Interviewer: The target is an acyl-CoA thioesterase from Actinomycetes, with this sequence: MTTPVYHYRHLVTFDETNLVGNVYFAHYLHWQGHCRERFLLDHAPGVLKAVQSGELALVTVSCAMDYYAESFGLDVIDVGMTLRGKGANRVEMDFQFCRDDVTVAIGRQTVACMRRDGDRTVPVSVPEELARAVEMFAP

The starting minibinder is: MRFRIEIDIDDYGDDADEVLFEAFDRAEVAVINNPDPNEELVFTITLGGSTYTARARIRRLDDDAEEES

In silico complex, binder last:
């Protein structure tokens, strides 16, 4: 049984690198964000619209990265994502970062579904559209 | 050199991603300044008048690479 993986290919630009030529750690989180946004556009566009309007917030509450090898300008990074539900209001995302079939890093983030209530946010259940999309890419 | 960085934040607002970015930048500096970090760090990050706590655990993965491979 093949586990579906959502793929995002990223060309590293020189503005993502330091003077020595390697990519700063935080850019891997930016790439996760790009991957997440493309996933929502493709598989949960109603959720994406709700986030854009401010009705829903997807809040990253934890993140872990294993860094194995450096990335450099003009590298093409294949970012692979799988997802799972975590309780009633959270989604966990696992990321693999590959260059030429070599894993250079892995990441995990947990995202909480929140609604605005004045100056604060409150938890809400994972929207049905997102829950169905998560099941499509679950390990 | 190989690292694991785990970061948890206590965030109730829109700034969570920016707090994580800042926390990872600070963790990178910590790794550069201490080449054998096996520690928990607490970062206080102020953005937009709000203060956030990011808790980081940093581990060097190269400890396993010293074994015969």
């Amino acid at each position: 049984m093949t586990t579906p993986v959502y793929h995002y290919r990223h060309l590293v630009t020189f503005d993502e690198t330091n003077l020595v030529g390697n990519v700063y750690f935080a850019h891997y989180l930016h790439w996760q964000g790009h991957c997440r946004e493309r996933f929502l556009l493709d598989h949960a566009p109603g959720v994406l619209k709700a986030v854009q309007s401010g009705e829903l917030a997807l809040v990253t509450v934890s993140c872990a990265m294993d860094y194995y090898a450096e990335s450099f300008g003009l590298d093409v990074i294949d970012v692979g994502m799988t997802l799972r539900g975590k309780g009633a209001n959270r989604v966990e995302m696992d990321f693999q970062f590959c260059r030429d079939d070599v894993t250079v890093a892995i990441g995990r983030q947990t995202v909480a579904c929140m609604r605005r209530d004045g100056d604060r946010t409150v938890p809400v259940s994972v929207p049905e559209e997102l829950a169905r999309a998560v099941e499509m890419f679950a390990p | 050199m190989r690292f694991r960085i785990e970061i948890d934040i206590d965030d109730y607002g829109d700034d969570a991603d920016e707090v994580l970015f800042e926390a990872f930048d600070r963790a990178e500096v910590a790794v550069i300044n201490n080449p054998d970090p096996n520690e928990e760090l607490v970062f206080t990050i102020t953005l937009g008048g709000s203060t956030y706590t990011a808790r980081a655990r940093i581990r060097r993965l190269d400890d396993d690479a010293e074994e015969e491979s």

Designer: All structures and binding outcomes here are computed, with the outcomes judged from predicted interfaces rather than measured.

Interviewer: Trial 1 makes I5V and E67P in the binder. What do the old residues touch?

Designer: I5, in the first strand, rests against the target's F25 and Y67 and forms a backbone hydrogen bond with M65. Loop residue E67 has no lasting contact. The modelled interface improves, and this becomes the parent, the design that further changes build on. V5 keeps isoleucine's contacts, while P67 meets the target's Y68 and T103. Proline may steady the loop, though either change could be responsible.

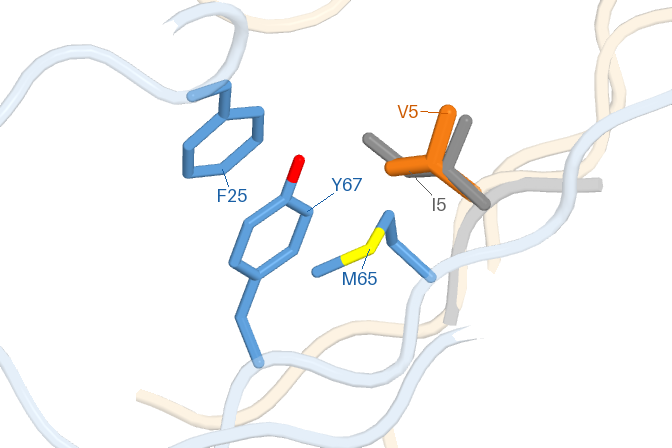
I5V beside target F25, M65 and Y67, with the old side chain gray, the new one orange and target residues blue. In every panel, a dashed line is a polar contact in that particular model; the text counts only contacts that most of the models share.

Interviewer: What about L20V with E68V?

Designer: L20, in the first helix, lies against the target's T60 and C63, while loop residue E68 grazes Y68 and I106. Computed binding goes down. V68 stays peripheral and V20 loses T60, so valine may be too short at position 20.

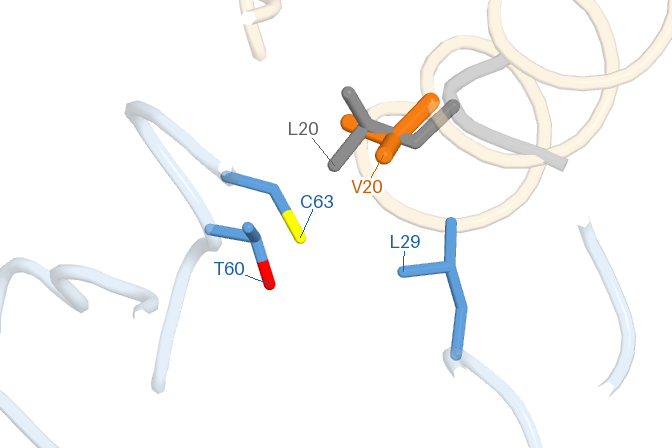
L20V with target L29, T60 and C63.

Interviewer: Trial 3 pairs D17E and F24I, both in that helix.

Designer: D17 forms a salt bridge with the target's R36 and a hydrogen bond with T60. F24 nestles among A26, L29, C63 and M65. The variant underperforms in silico. E17 keeps the bridge but loses T60, and I24 gains F25 but gives up C63 and M65. Both lose touch with the target's strand, which could explain it.

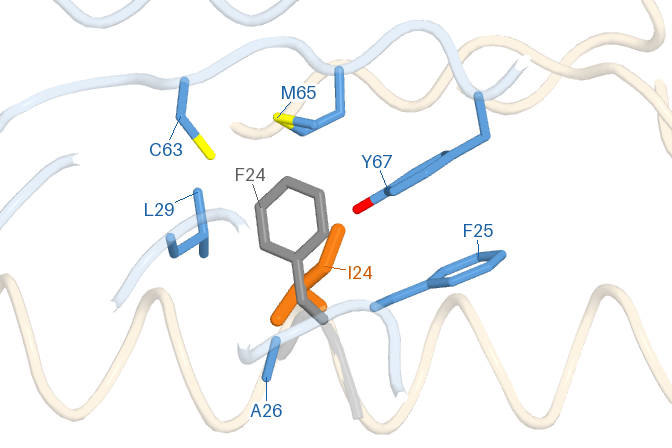
F24I with target F25, A26, L29, C63, M65 and Y67.

Interviewer: And R2M with V31P?

Designer: Loop residue R2 leans on the target's Y68, and helix residue V31 on F25. The modelled interaction gets much weaker, with no reliable placement of the binder. Proline lacks the backbone hydrogen a helix needs, making it a suspect, but R2M may contribute.

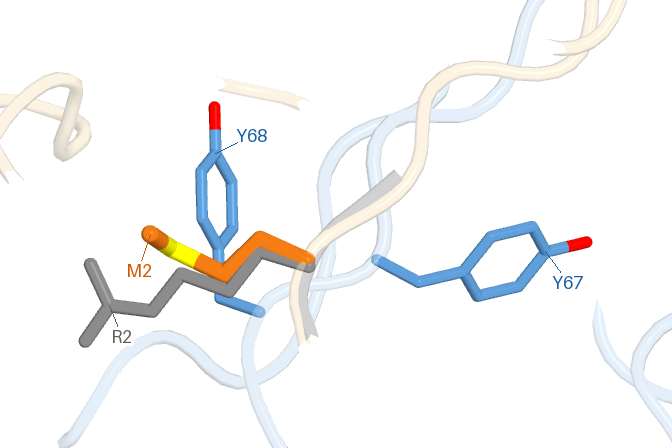
R2M near target Y67 and Y68.

Interviewer: Trial 5 combines R4M and E28Q.

Designer: R4, on the strand, lies against the target's D66 in a salt bridge. E28, on the helix, touches Y24 and F25 and hydrogen-bonds to the F25 backbone. Computed binding falls sharply, and the binder's position becomes uncertain. Methionine cannot form the bridge, and neutral glutamine may accept that hydrogen bond less well. Their effects can't be separated here.

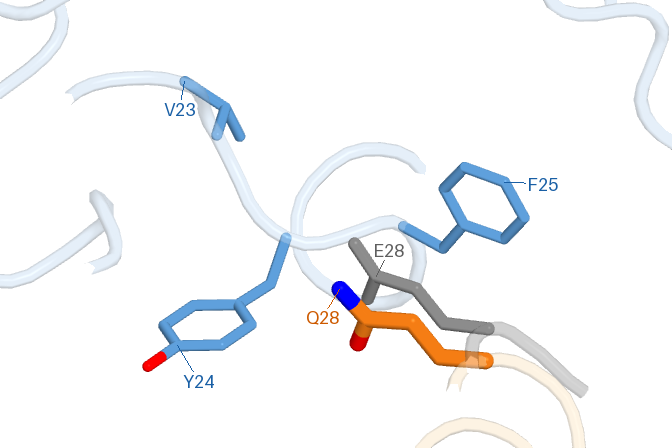
E28Q near target V23, Y24 and F25, with the variant laid onto the parent's pose.

Interviewer: What happens with R4S and D17S?

Designer: These replace the partners of the target's D66 and R36. The pair is predicted to be harmful. S4 hydrogen-bonds to D66, but S17 only brushes T60. Small neutral side chains apparently cannot make up for the lost salt bridges.

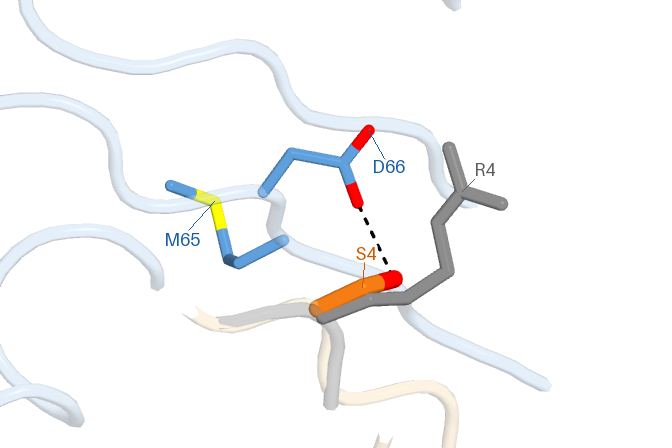
R4S with target M65 and D66.

Interviewer: Trial 7 tries R2V and F24Y.

Designer: R2 contacts the target's Y68, and F24 occupies the patch around L29 and M65. The modelled interface deteriorates. V2 still reaches Y68, and Y24 keeps the ring's contacts, adding Y67 and a hydrogen bond to the C63 backbone. However, the binder's V5 loses F25, and its L61 loses D66 and Y68. The hydroxyl may shift the fit, though R2V could also matter.

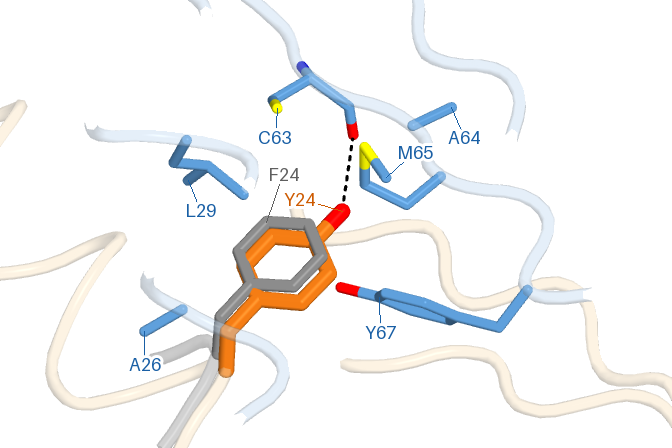
F24Y with target A26, L29, C63, A64, M65 and Y67.

Interviewer: How about V5F with P67S?

Designer: V5 sits against the target's F25 and Y67, and P67 against Y68 and T103. Computed binding drops. F5 retains valine's contacts, whereas S67 finds no stable partner. That fits a useful role for the proline, although the bulkier ring may also cost something.

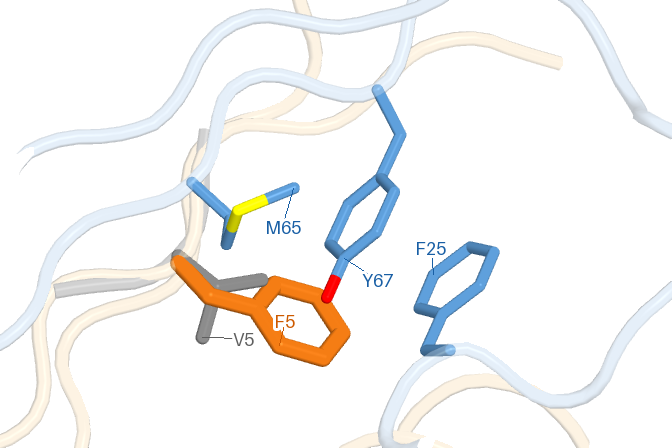
V5F with target F25, M65 and Y67.

Interviewer: Trial 9 is D25F alone.

Designer: The binder's D25, on the helix, just skims the target's A26. Computed binding holds about level, so the parent stays. The new ring also only skims A26, suggesting there is little surface here for it to cover.

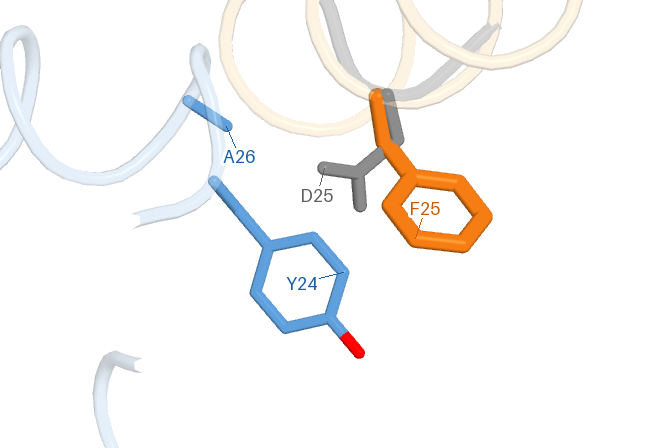
D25F near target Y24 and A26.

Interviewer: And A16S?

Designer: A16, early in the helix, makes faint contact with the target's V59 and T60. The modelled interaction gets stronger, and this is the new parent. S16 settles against T60 and hydrogen-bonds to its backbone, while the binder's D8 gains contact with S62. The hydroxyl probably helps by satisfying an exposed backbone group with little added bulk.

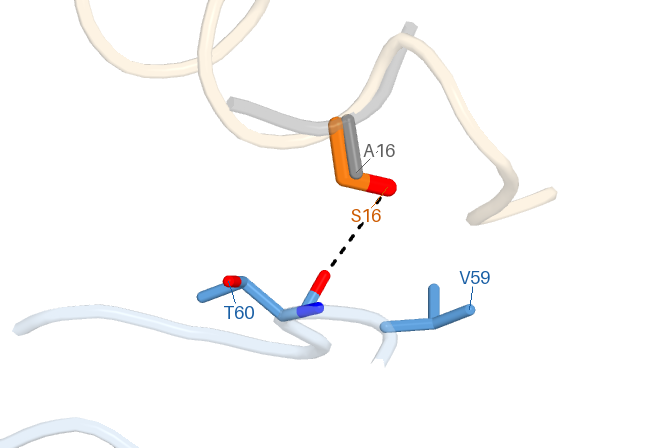
A16S with target V59 and T60.

Interviewer: Trial 11 makes F21V.

Designer: F21 extends from the helix to the target's L29 and H30. The change is predicted to be harmless, without displacing the parent. Valine reaches the same residues, so the ring seems dispensable.

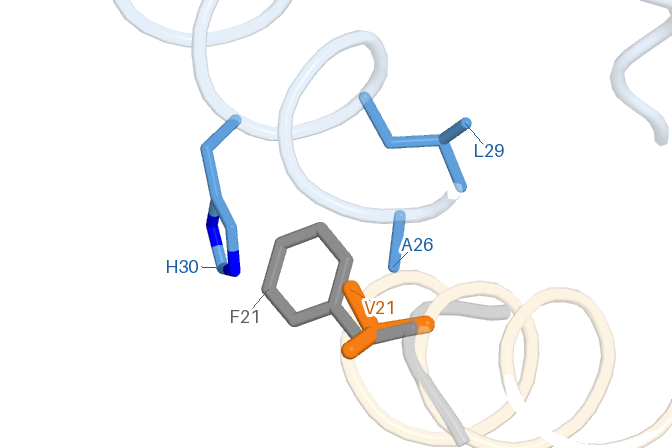
F21V with target A26, L29 and H30.

Interviewer: What does I7Q do?

Designer: I7 pairs with the target's C63 through a backbone hydrogen bond. The variant underperforms badly in silico. That bond survives, but the binder's V5 loses Y67 and S16 loses its bond to T60, while Y12 picks up A112 and M114. Perhaps isoleucine holds strand and helix together in a way polar glutamine cannot.

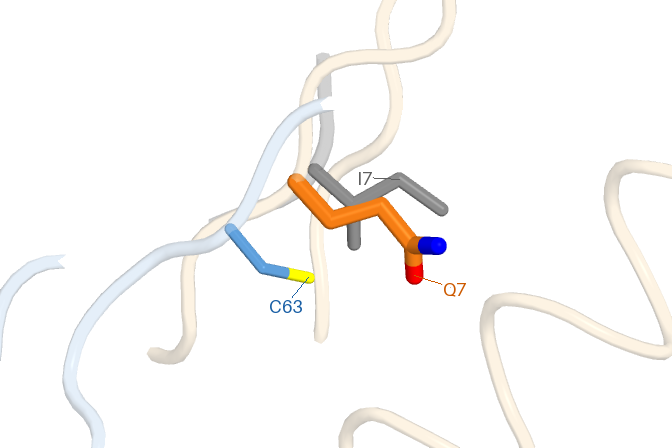
I7Q with target C63.

Interviewer: Trial 13 combines R4V and E28M.

Designer: R4 bridges to the target's D66, and E28 bonds to the F25 backbone. The modelled interface deteriorates severely, leaving no trustworthy binding position. Neither hydrophobic side chain can supply those polar interactions. As in trial 5, both positions change together, so the blame remains shared.

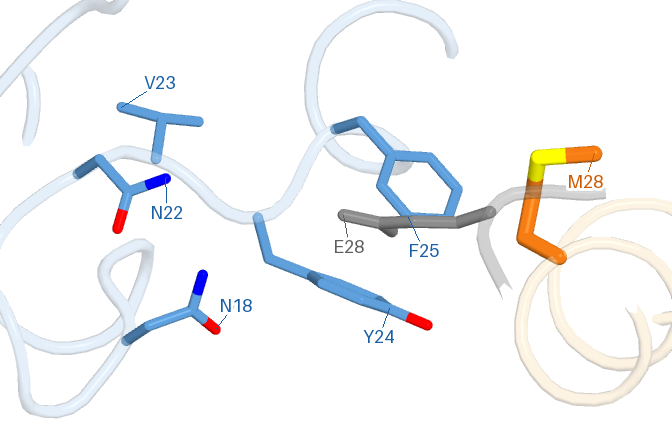
E28M near target N18, N22, V23, Y24 and F25.

Interviewer: What about V5Y and D14I?

Designer: V5 touches the target's F25 and Y67, and loop residue D14 forms a salt bridge with R116. Computed binding goes far down. Y5 keeps valine's contacts, but I14 trades the bridge for contact with T121, and the binder's E28 loses its bond to F25. The missing charge, crowding at position 5, or both could be responsible.

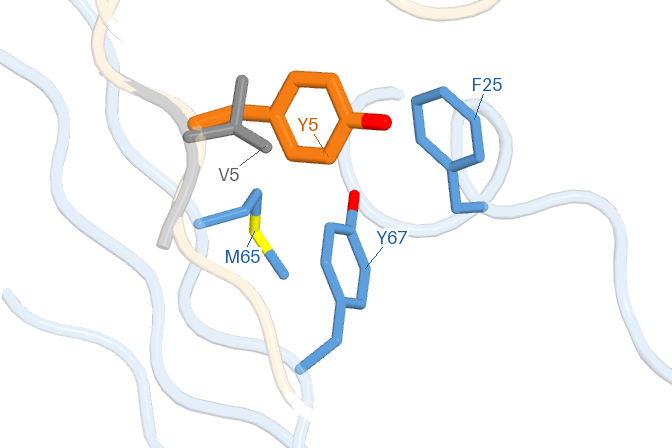
V5Y with target F25, M65 and Y67.

Interviewer: Trial 15 pairs F24H with L61W.

Designer: F24 spans the target's helix and strand, and loop residue L61 rests on D66 and Y68. Together the changes are predicted to be very harmful. H24 hydrogen-bonds to Y67 but leaves C63 and M65, and W61 has no persistent contact. Histidine may be too polar for this patch, and tryptophan too large for leucine's place.

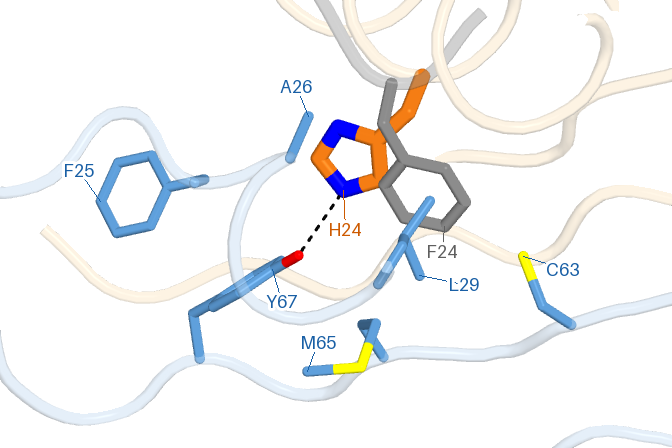
F24H with target F25, A26, L29, C63, M65 and Y67.

Interviewer: And F21N?

Designer: The parent's F21 lies against the target's L29 and H30. The modelled interaction is essentially unchanged, and the parent stands. Asparagine hydrogen-bonds to H30 instead. With valine also tolerated, this position seems undemanding.

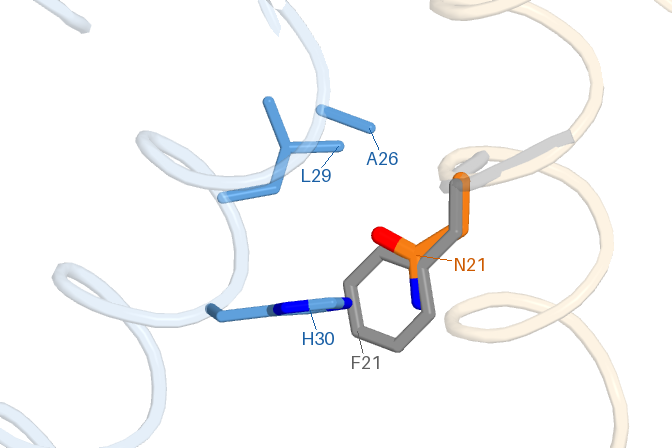
F21N with target A26, L29 and H30.

Interviewer: Trial 17 makes F3Y and Y12P.

Designer: F3 pairs backbone to backbone with the target's Y67. Y12, in the loop before the helix, touches V59 and V61 and hydrogen-bonds to R90. This variant outperforms the parent in silico and replaces it. Y3 keeps the pairing, and P12 keeps V59 and V61 but loses R90. The contacts don't explain the gain. Proline might stiffen the loop, but neither change is isolated.

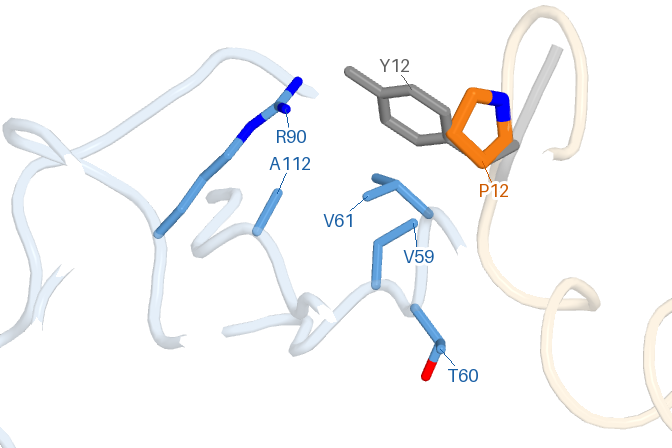
Y12P with target V59, T60, V61, R90 and A112.

Interviewer: What about F21V with D62S?

Designer: F21 still meets the target's L29 and H30, while loop residue D62 has no regular partner. Computed binding hardly moves, so neither change is kept. V21 preserves those contacts and S62 makes no lasting ones, consistent with tolerance at both positions.

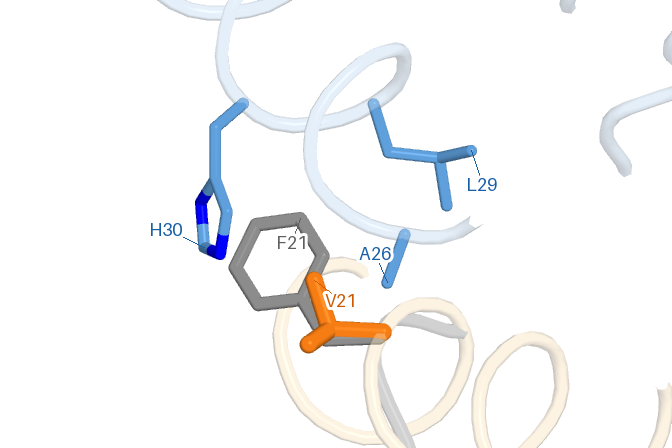
F21V with target A26, L29 and H30.

Interviewer: Which design comes out best?

Designer: The one from trial 17, carrying F3Y, I5V, Y12P, A16S and E67P. It far outperforms the start in silico, with a confidently predicted interface.

Its sequence is: MRYRVEIDIDDPGDDSDEVLFEAFDRAEVAVINNPDPNEELVFTITLGGSTYTARARIRRLDDDAEPES

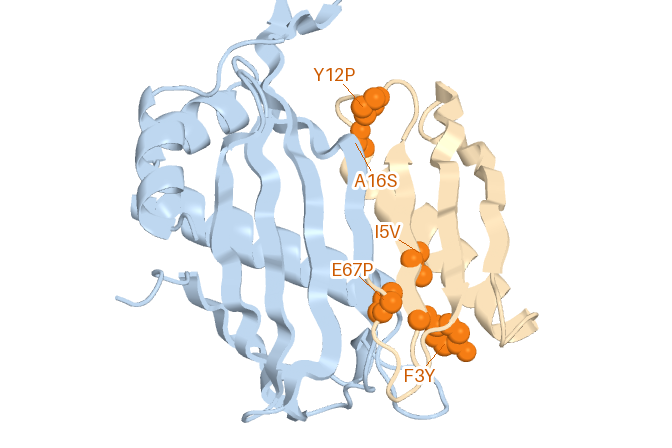
The final complex, with the target pale blue, the binder pale orange and side chains that differ from the start as orange spheres.

Interviewer: So what does this target want from a binder?

Designer: The predictions favor a strand whose backbone, at binder positions 3, 5, 7 and 9, pairs with the target's Y67, M65, C63 and V61. They favor compact valine at 5 and isoleucine over glutamine at 7. Alongside it, a helix presents L20 to the target's T60 and C63, F24 to the hydrophobic patch around L29 and M65, and a small hydroxyl at 16 to the T60 backbone.

Charged side chains surround these contacts: binder R4 for target D66, D14 for R116, D17 for R36, and E28 for the F25 backbone. Loop prolines at 12 and 67 and leucine at 61 complete the favored design, while positions 21, 25 and 62 appear tolerant.

The predictions argue against removing those charges, placing aromatic rings at 5 or 61, shortening L20, replacing F24 or putting proline into the helix. Most of those warnings come from paired changes, so the evidence for any single position is tentative.